Interviewer: The surface this antibody Fv covers is a helical face and a neighbouring strand on a type II toxin-antitoxin RelE/ParE family toxin from a Chloroflexota bacterium.

The target sequence is: MSQYRLDVRDKAKQQLKAVLPERLRRELVQAMLDLRDEPRPQNSELQRELQDRYRLKIDGWRVFYMINDRDRIVTVLEVRPRNRNTYLSVP

The starting Fv, numbered sequentially along each chain, is: VH: EVQLVQSGAEVKKPGSSVKVSCKASGGTVSNPMLSWVRQAPGQGLEWMGGYIYEFDYTNYAQKFQGRVTITADESTSTAYMELSSLRSEDTAVYYCARGRSYDGSVSGRGRFSFGYWGQGTLVTVSS VL: DIQMTQSPSSLSASVGDRVTITCRASQSVRKALNWYQQKPGKAPKLLIYDANKLQSGVPSRFSGSGSGTDFTLTISSLQPEDFATYYCQQNYLLIYTFGQGTKLEIK

Folding the sequences together gives this model.
Amino acid sequence: MSQYRLDVRDKAKQQLKAVLPERLRRELVQAMLDLRDEPRPQNSELQRELQDRYRLKIDGWRVFYMINDRDRIVTVLEVRPRNRNTYLSVP
Amino acid sequence: EVQLVQSGAEVKKPGSSVKVSCKASGGTVSNPMLSWVRQAPGQGLEWMGGYIYEFDYTNYAQKFQGRVTITADESTSTAYMELSSLRSEDTAVYYCARGRSYDGSVSGRGRFSFGYWGQGTLVTVSS
Amino acid sequence: DIQMTQSPSSLSASVGDRVTITCRASQSVRKALNWYQQKPGKAPKLLIYDANKLQSGVPSRFSGSGSGTDFTLTISSLQPEDFATYYCQQNYLLIYTFGQGTKLEIK
């Protein structure tokens, strides 16, 4: 089967530049490039099934993406740090 | 078929800079990394750095950090390598090289291997 | 950066011989290891990618093996056109490193 194309939105490119240390940035880039061969790694689906949204988790960073299986395109939407909202964790 | 055509040979004085171009043409190729590799006379291959156009992202070999700048112009399918503060030991043939892209014959991480090479550009640094 | 060491630095062999060249990485590169052939005055040519996968158009007498830190290129029956310098190259996490090369001479 043919591989997926990878399309990285401008916002995600800018967010990626903020990732430190640089080795972690390389890990994120490699993981995103690997989506071309396996777009649905284990535990990548988000709970928003109607929007076909997916997430990679690498250390304290998250990569949000979507998949178009018909055209075989993976689109990287955002690269964001994990949010820590202590007041939202109140049971 | 992808072809990589580099700019012509250059003769430079120590302390100056050189900028070598690499233009991609032919075929439909999705390429996660374009790299620059040099080879001094009688010596081995040295990777200098690479550019990933999907991310507008560059990385460099530690040896060249601070002296090399790699850029690309996607609209012209052209990449550039600029090496500053030239010394006589920078005399070498400079190659651009691209990973194999998605074409049905290369799978997995194989597209990060250098399947396409430019013809090389001789840069001579002399007084 | 990950260091790559090839052995031997040079070797002589006869047409028809089985030739083995090894490459060792300073830390694991998993299967991110490629082999190139270079003839004088020419750009390198990709032979093997992902440690053991044969590039299109490369004769089947070439094979690769290994993973982690230790890798081998084998030519099962050396041909006259195989005179060249051979390089291993790792591409783990988007930083590339070449071995120093192995010059193969035919006697």

How do they meet?

Designer: All structures and binding effects here are computed, not measured. VH Phe55 sits among the target's Leu6, Val8, Leu16, Val29, Met32 and Leu33. CDR-H3 reaches target Gln3 and Asp37, while CDR-L3 lies along target Arg26 to Gln30. Each variant is compared with the parent sequence, the best so far, and only an improvement replaces it.

Interviewer: What happens with VH S30D, P32L, F55H and R111Y?

Designer: This variant is predicted to bind far worse. VH His55 keeps most of the phenylalanine's neighbours but loses target Leu6, and its polar ring probably suits that greasy patch poorly. VH Tyr111 gives up the salt bridge to target Asp37, and VH Leu32 loses proline's contact with target Leu33, so the blame may be shared.

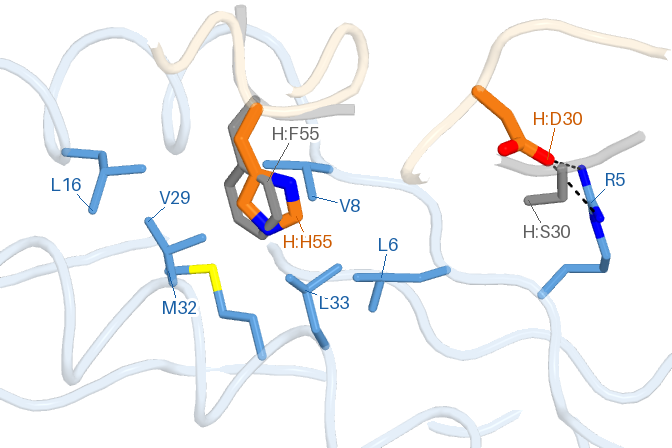
VH F55H and S30D with target Leu6, Val8 and Leu33, showing old side chains in gray, new in orange and target residues in blue. In every panel, a dashed line is a polar contact in that particular model; the description keeps to bonds found in a majority of the models.

Interviewer: And VH Y57G and G108A with VL L93V and I95N?

Designer: They are predicted to be strongly deleterious. In the parent sequence, VH Tyr57 hydrogen-bonds to target Glu22, and VL Ile95 rests against target Arg26. Removing that bulk may matter, but the variant cannot be placed reliably, so its contacts are unknown.

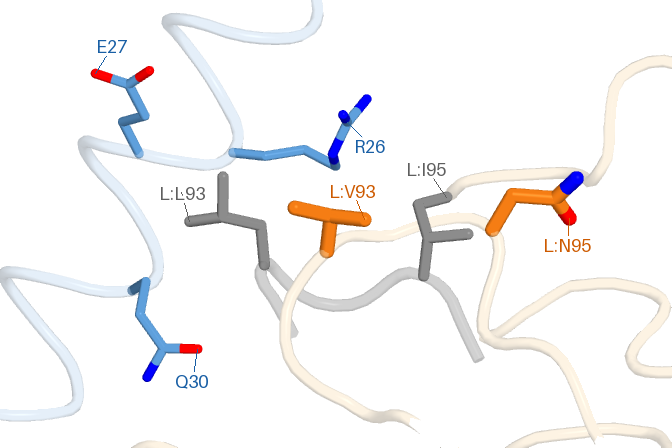
VL L93V and I95N overlaid on the parent pose, beside target Arg26, Glu27 and Gln30.

Interviewer: What about VH F55W with VL L93K?

Designer: Predicted binding is much worse, again without a trustworthy pose. Tryptophan may be too large for the patch that VH Phe55 fills, though the lysine also replaces a leucine lying against target Glu27 and Gln30.

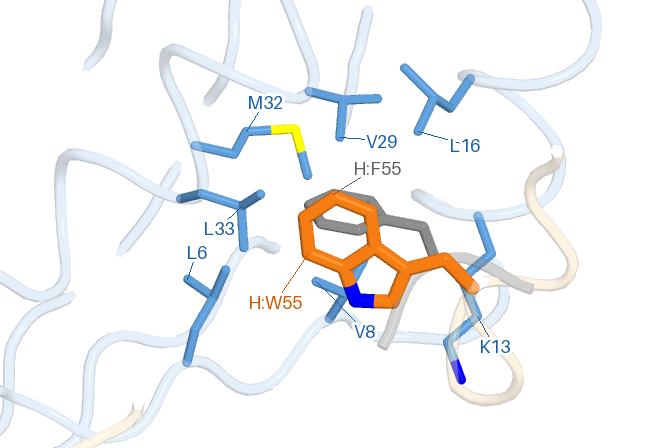
VH F55W among target Val8, Leu16, Met32 and Leu33.

Interviewer: How do VH Y102E and S107I fare?

Designer: The pair is predicted to be neutral. VH Tyr102 touches target Ser2 and Gln3, bonding to the latter's backbone, whereas neither new residue holds a lasting contact. That grip on the target's N-terminus seems dispensable.

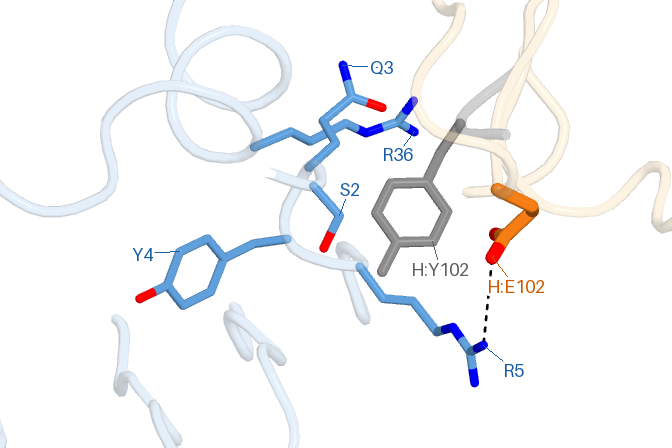
VH Y102E near target Ser2, Gln3 and Arg5.

Interviewer: And VH G108E with VL L93A?

Designer: These are predicted to be harmless. VL Ala93 loses leucine's packing and its backbone hydrogen bond to target Arg26, but VL Leu94 gains contact with target Arg26 and Gln30, perhaps compensating. VH Glu108 only grazes target Asp37.

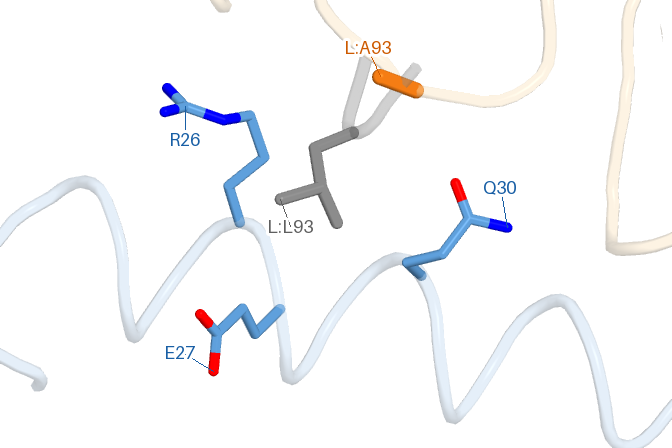
VL L93A beside target Arg26, Glu27 and Gln30.

Interviewer: What of VH E54L, G104V and G108A with VL I95L?

Designer: This variant is predicted to bind better, and all four substitutions enter the parent sequence. VH position 54 trades a salt bridge with target Arg36 for packing against target Leu6, taking that contact over from VH Phe55. VH Ala108 gains a backbone hydrogen bond to target Asp37, VH Val104 brushes target Met1, and VL Leu95 stays on target Arg26. Extending the hydrophobic cover plausibly helps, but no substitution is isolated.

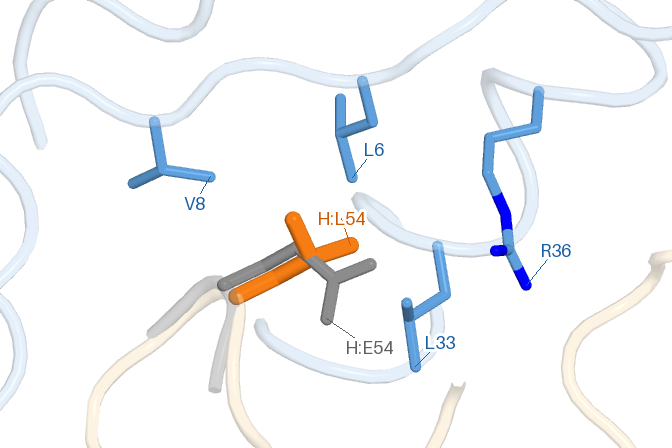
VH E54L with target Leu6, Val8, Leu33 and Arg36.

Interviewer: What do VH Y57Q and F112Q do?

Designer: Their predicted effect is neutral. VH Gln57 hydrogen-bonds to target Arg25 instead of Glu22, and VH Gln112 exchanges packing on target Leu33 for a hydrogen bond to Gln30. New polar contacts apparently offset the lost rings.

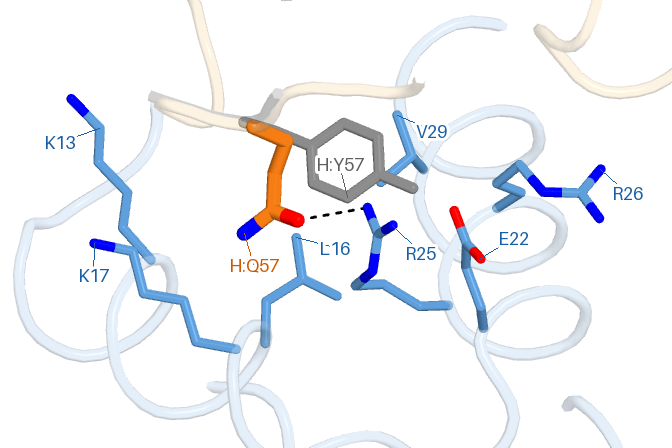
VH Y57Q near target Glu22, Arg25 and Val29.

Interviewer: And VH I52A, L54R, S107T and F112Y?

Designer: Together they are predicted to be very harmful. VH Arg54 only skims target Leu6 and brings a charge to the hydrophobic patch near target Lys13, a likely cost. VH Ala52 and Thr107 lose faint contacts, and a hydrogen bond from VH Tyr112 to target Gln30 does not rescue the variant.

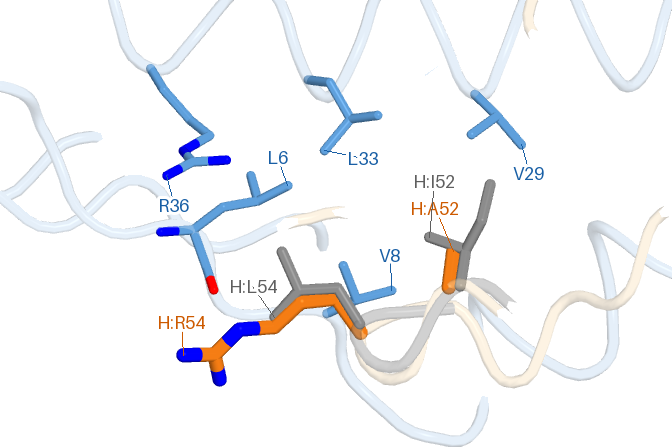
VH L54R and I52A with target Leu6, Val8 and Val29.

Interviewer: How about VH I52V and G110R with VL L94E and L95Y?

Designer: That set is predicted to bind far worse, and no dependable pose emerges. In the parent sequence, VH Gly110 bonds through its backbone to target Gln30, and the two VL leucines cover target Val29 and Arg26. Added charge and bulk may fit badly there.

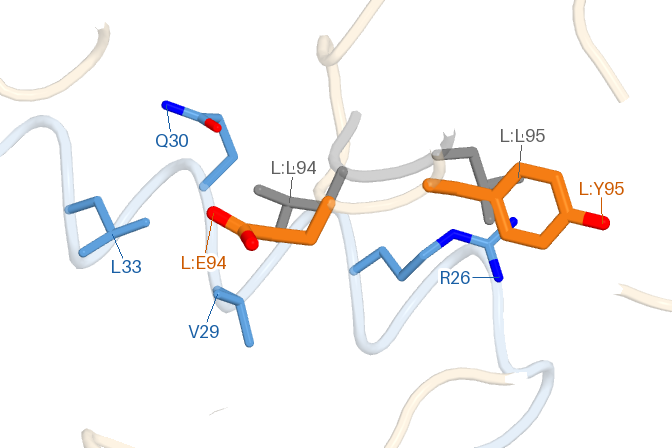
VL L94E and L95Y beside target Arg26, Val29 and Gln30.

Interviewer: What comes of VH P32I and S107T with VL A32R and Y96F?

Designer: They are predicted to be deleterious. VL Arg32 reaches the target where alanine does not, forming a hydrogen bond to Gln30 and a salt bridge with Asp34, while the other new residues make no stable contact. VL Leu93 loses its packing on target Gln30, but the contacts do not clearly explain the decline.

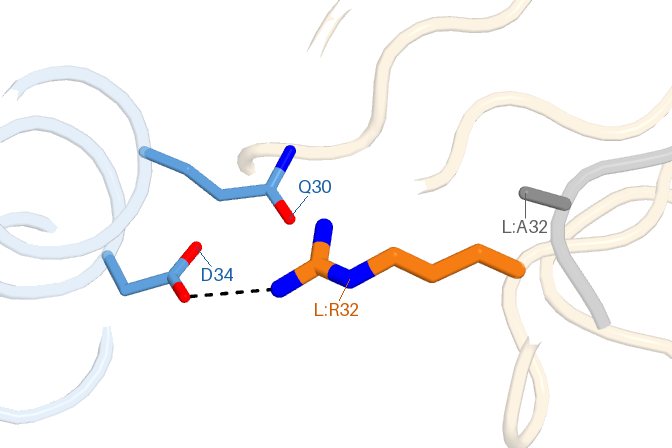
VL A32R with target Gln30 and Asp34.

Interviewer: And VH V104W with VL L95K?

Designer: Predicted binding is about unchanged. VL Lys95 still lies against target Arg26 despite their like charges, perhaps because its aliphatic stem stands in for leucine. VH Trp104 adds packing on target Gln3, which could mask a cost.

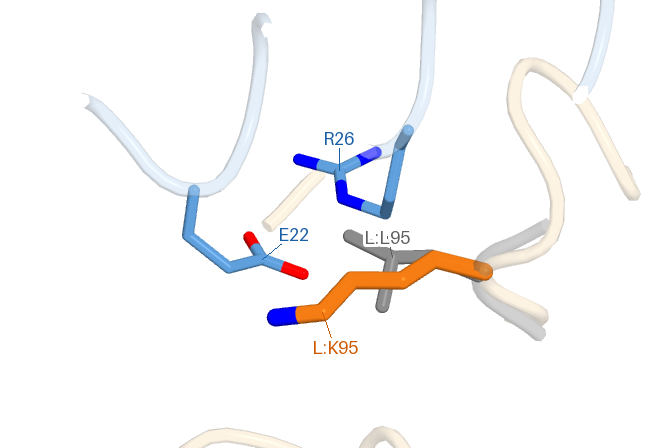
VL L95K near target Glu22 and Arg26.

Interviewer: What about VH Y57W and S107D?

Designer: This pair is predicted to be harmful. VH Trp57 covers target Arg25, Arg26 and Val29 but loses the hydrogen bond to Glu22 and, unlike glutamine, makes no replacement. That may be the cost, although VH Asp107, grazing target Gln3, could contribute.

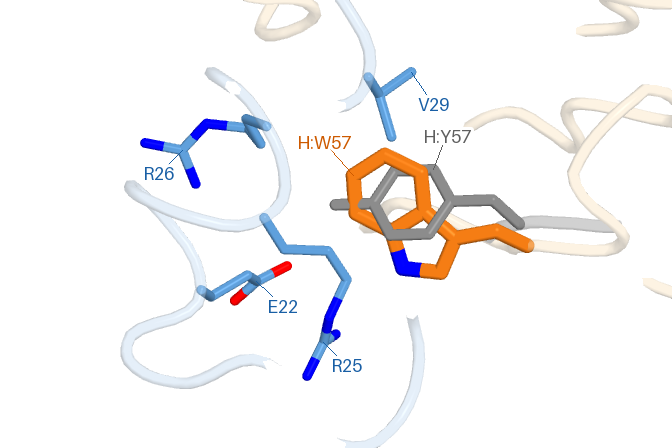
VH Y57W with target Glu22, Arg25, Arg26 and Val29.

Interviewer: How do VH L54G, V106A and R109K fare with VL L93I?

Designer: The variant is predicted to bind worse. VH Gly54 has no side chain to lay on target Leu6. Backbone hydrogen bonds from VH positions 109 and 108 to target Gln30 and Asp37 also disappear, while VL Ile93 keeps its bond to target Arg26.

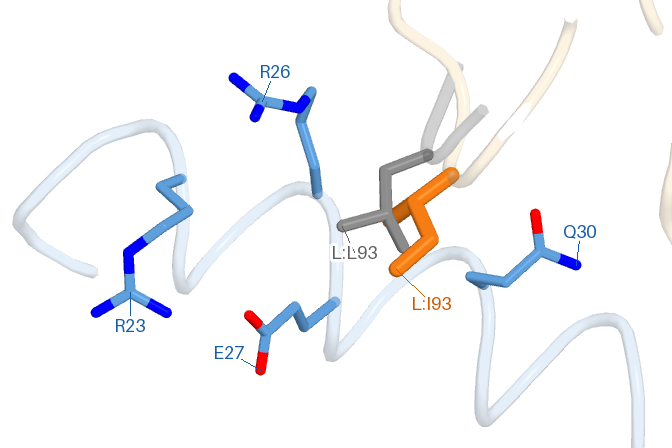
VL L93I beside target Arg26, Glu27 and Gln30.

Interviewer: And VH L54A and A108E with VL L93I and L95G?

Designer: These are predicted to be severely deleterious. VH Ala54 scarcely reaches target Leu6, VH Glu108 loses the bond to target Asp37, and both VL positions let go of target Arg26. The Fv shifts, possibly because supporting leucines shrink on both chains.

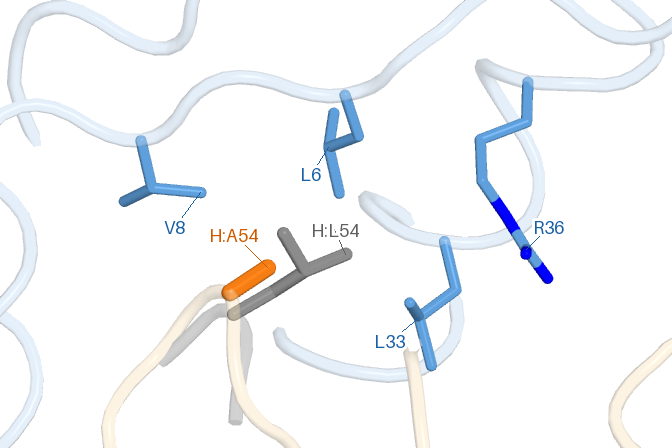
VH L54A with target Leu6, Val8 and Leu33.

Interviewer: What do VL Y92R and L95F do?

Designer: They are predicted to bind worse than the parent sequence. VL position 92 has no lasting contact either way, and VL Phe95 meets target Arg26 as leucine does. VH Arg111 approaches target Arg36, but it does so in neutral variants too, so the cause is unclear.

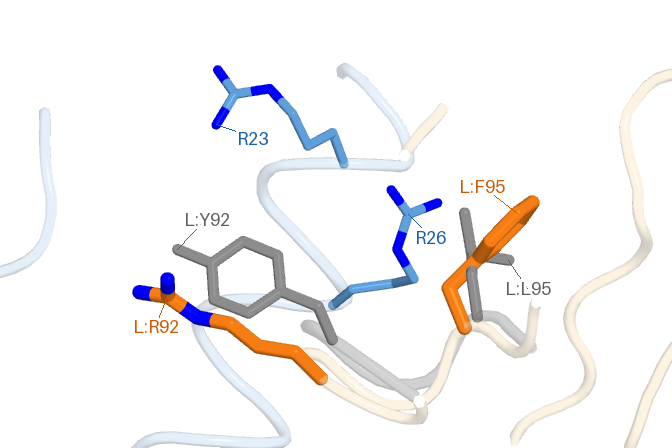
VL L95F and Y92R with target Arg23 and Arg26.

Interviewer: What of VH P32T, N59D, S107F and R109L?

Designer: The combination is predicted to be harmful. VH Asp59 turns a faint contact into a salt bridge with target Arg26, but also sits near the negative Glu22, which may cancel the gain. VH Leu109 loses the backbone bond to target Gln30, and VH Ala108 loses its bond to target Asp37.

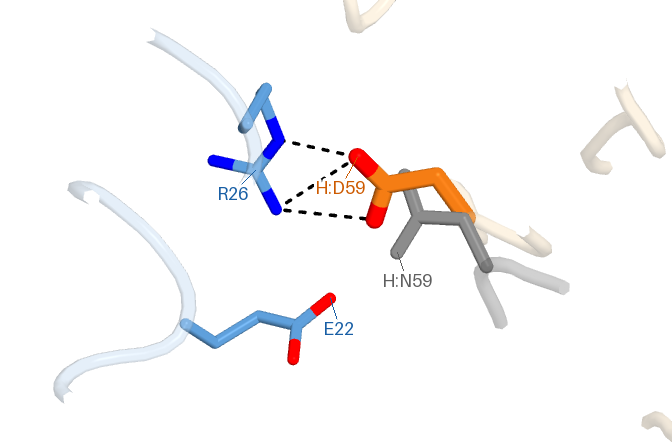
VH N59D with target Glu22 and Arg26.

Interviewer: And VH L54Y, F55L, S107V and R109V?

Designer: Much worse binding is predicted. VH Leu55 keeps target Val8 and Val29 but loses Leu16, Met32 and Leu33, suggesting that it underfills the patch. VH Tyr54 still touches target Leu6 and adds Arg36, while VH Val109 loses the backbone bond to target Gln30.

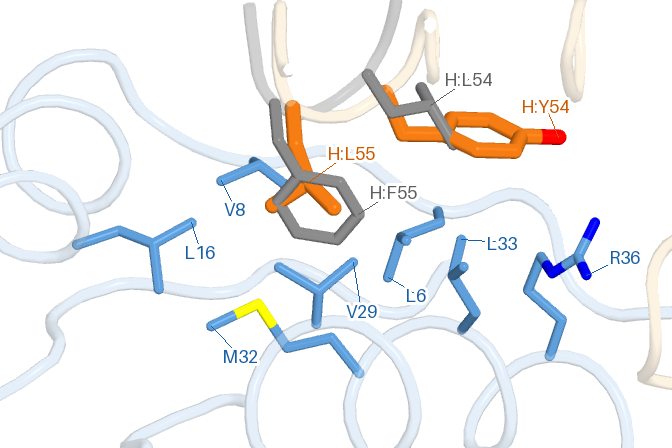
VH F55L and L54Y among target Leu6, Leu16, Met32 and Leu33.

Interviewer: What happens with VH S30R and V104D?

Designer: This pair is predicted to be beneficial, and both are kept. Neither new residue holds a target contact, and the brush of VH Val104 against target Met1 goes. Elsewhere, VH Tyr102 now lies on target Arg5 and hydrogen-bonds to the Leu6 backbone, while VH Ala108 loses its bond to target Asp37. The benefit may be indirect, through a resettled CDR-H3.

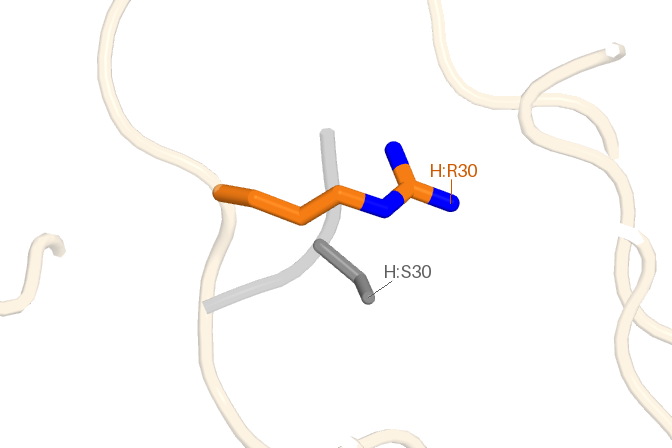
VH S30R, with the old binder overlaid on the new pose and no target residue close enough to draw.

Interviewer: Which design is best overall?

Designer: That variant, which is predicted to bind better than the start and has a confidently modelled interface. Relative to the start, it carries VH S30R, E54L, G104D and G108A, plus VL I95L.

Its sequence is: VH: EVQLVQSGAEVKKPGSSVKVSCKASGGTVRNPMLSWVRQAPGQGLEWMGGYIYLFDYTNYAQKFQGRVTITADESTSTAYMELSSLRSEDTAVYYCARGRSYDDSVSARGRFSFGYWGQGTLVTVSS VL: DIQMTQSPSSLSASVGDRVTITCRASQSVRKALNWYQQKPGKAPKLLIYDANKLQSGVPSRFSGSGSGTDFTLTISSLQPEDFATYYCQQNYLLLYTFGQGTKLEIK

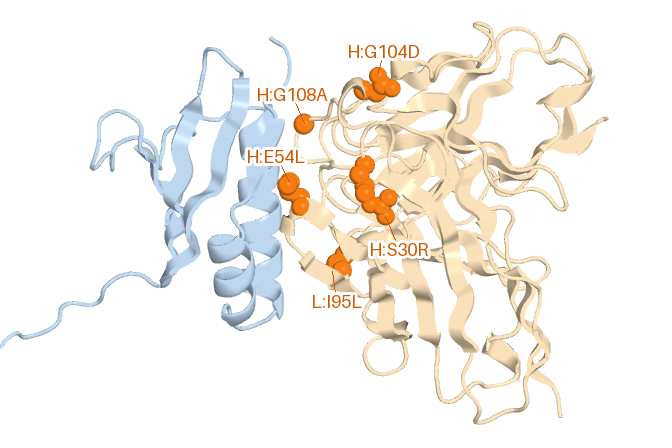
The final complex, with the target pale blue, the binder pale orange and side chains that differ from the start as orange spheres.

Interviewer: So what does this target want from a binder?

Designer: The substitutions come in groups, so these lessons are inferences. The predictions favor a hydrophobic centre, with VH Phe55 on target Val8, Leu16, Val29, Met32 and Leu33, and VH Leu54 along the strand at target Leu6. Around it they favor a hydrogen-bonding side chain at VH 57, VH Arg109 with its backbone bond to target Gln30, and leucines at VL 94 and 95 over target Val29 and Arg26, though lysine seems tolerated at 95.

They disfavor polar, smaller or larger replacements for VH Phe55, tiny or positive residues at VH 54, and glycine or aromatic rings at VL 95. An extra salt bridge at the rim does not by itself ensure better predicted binding.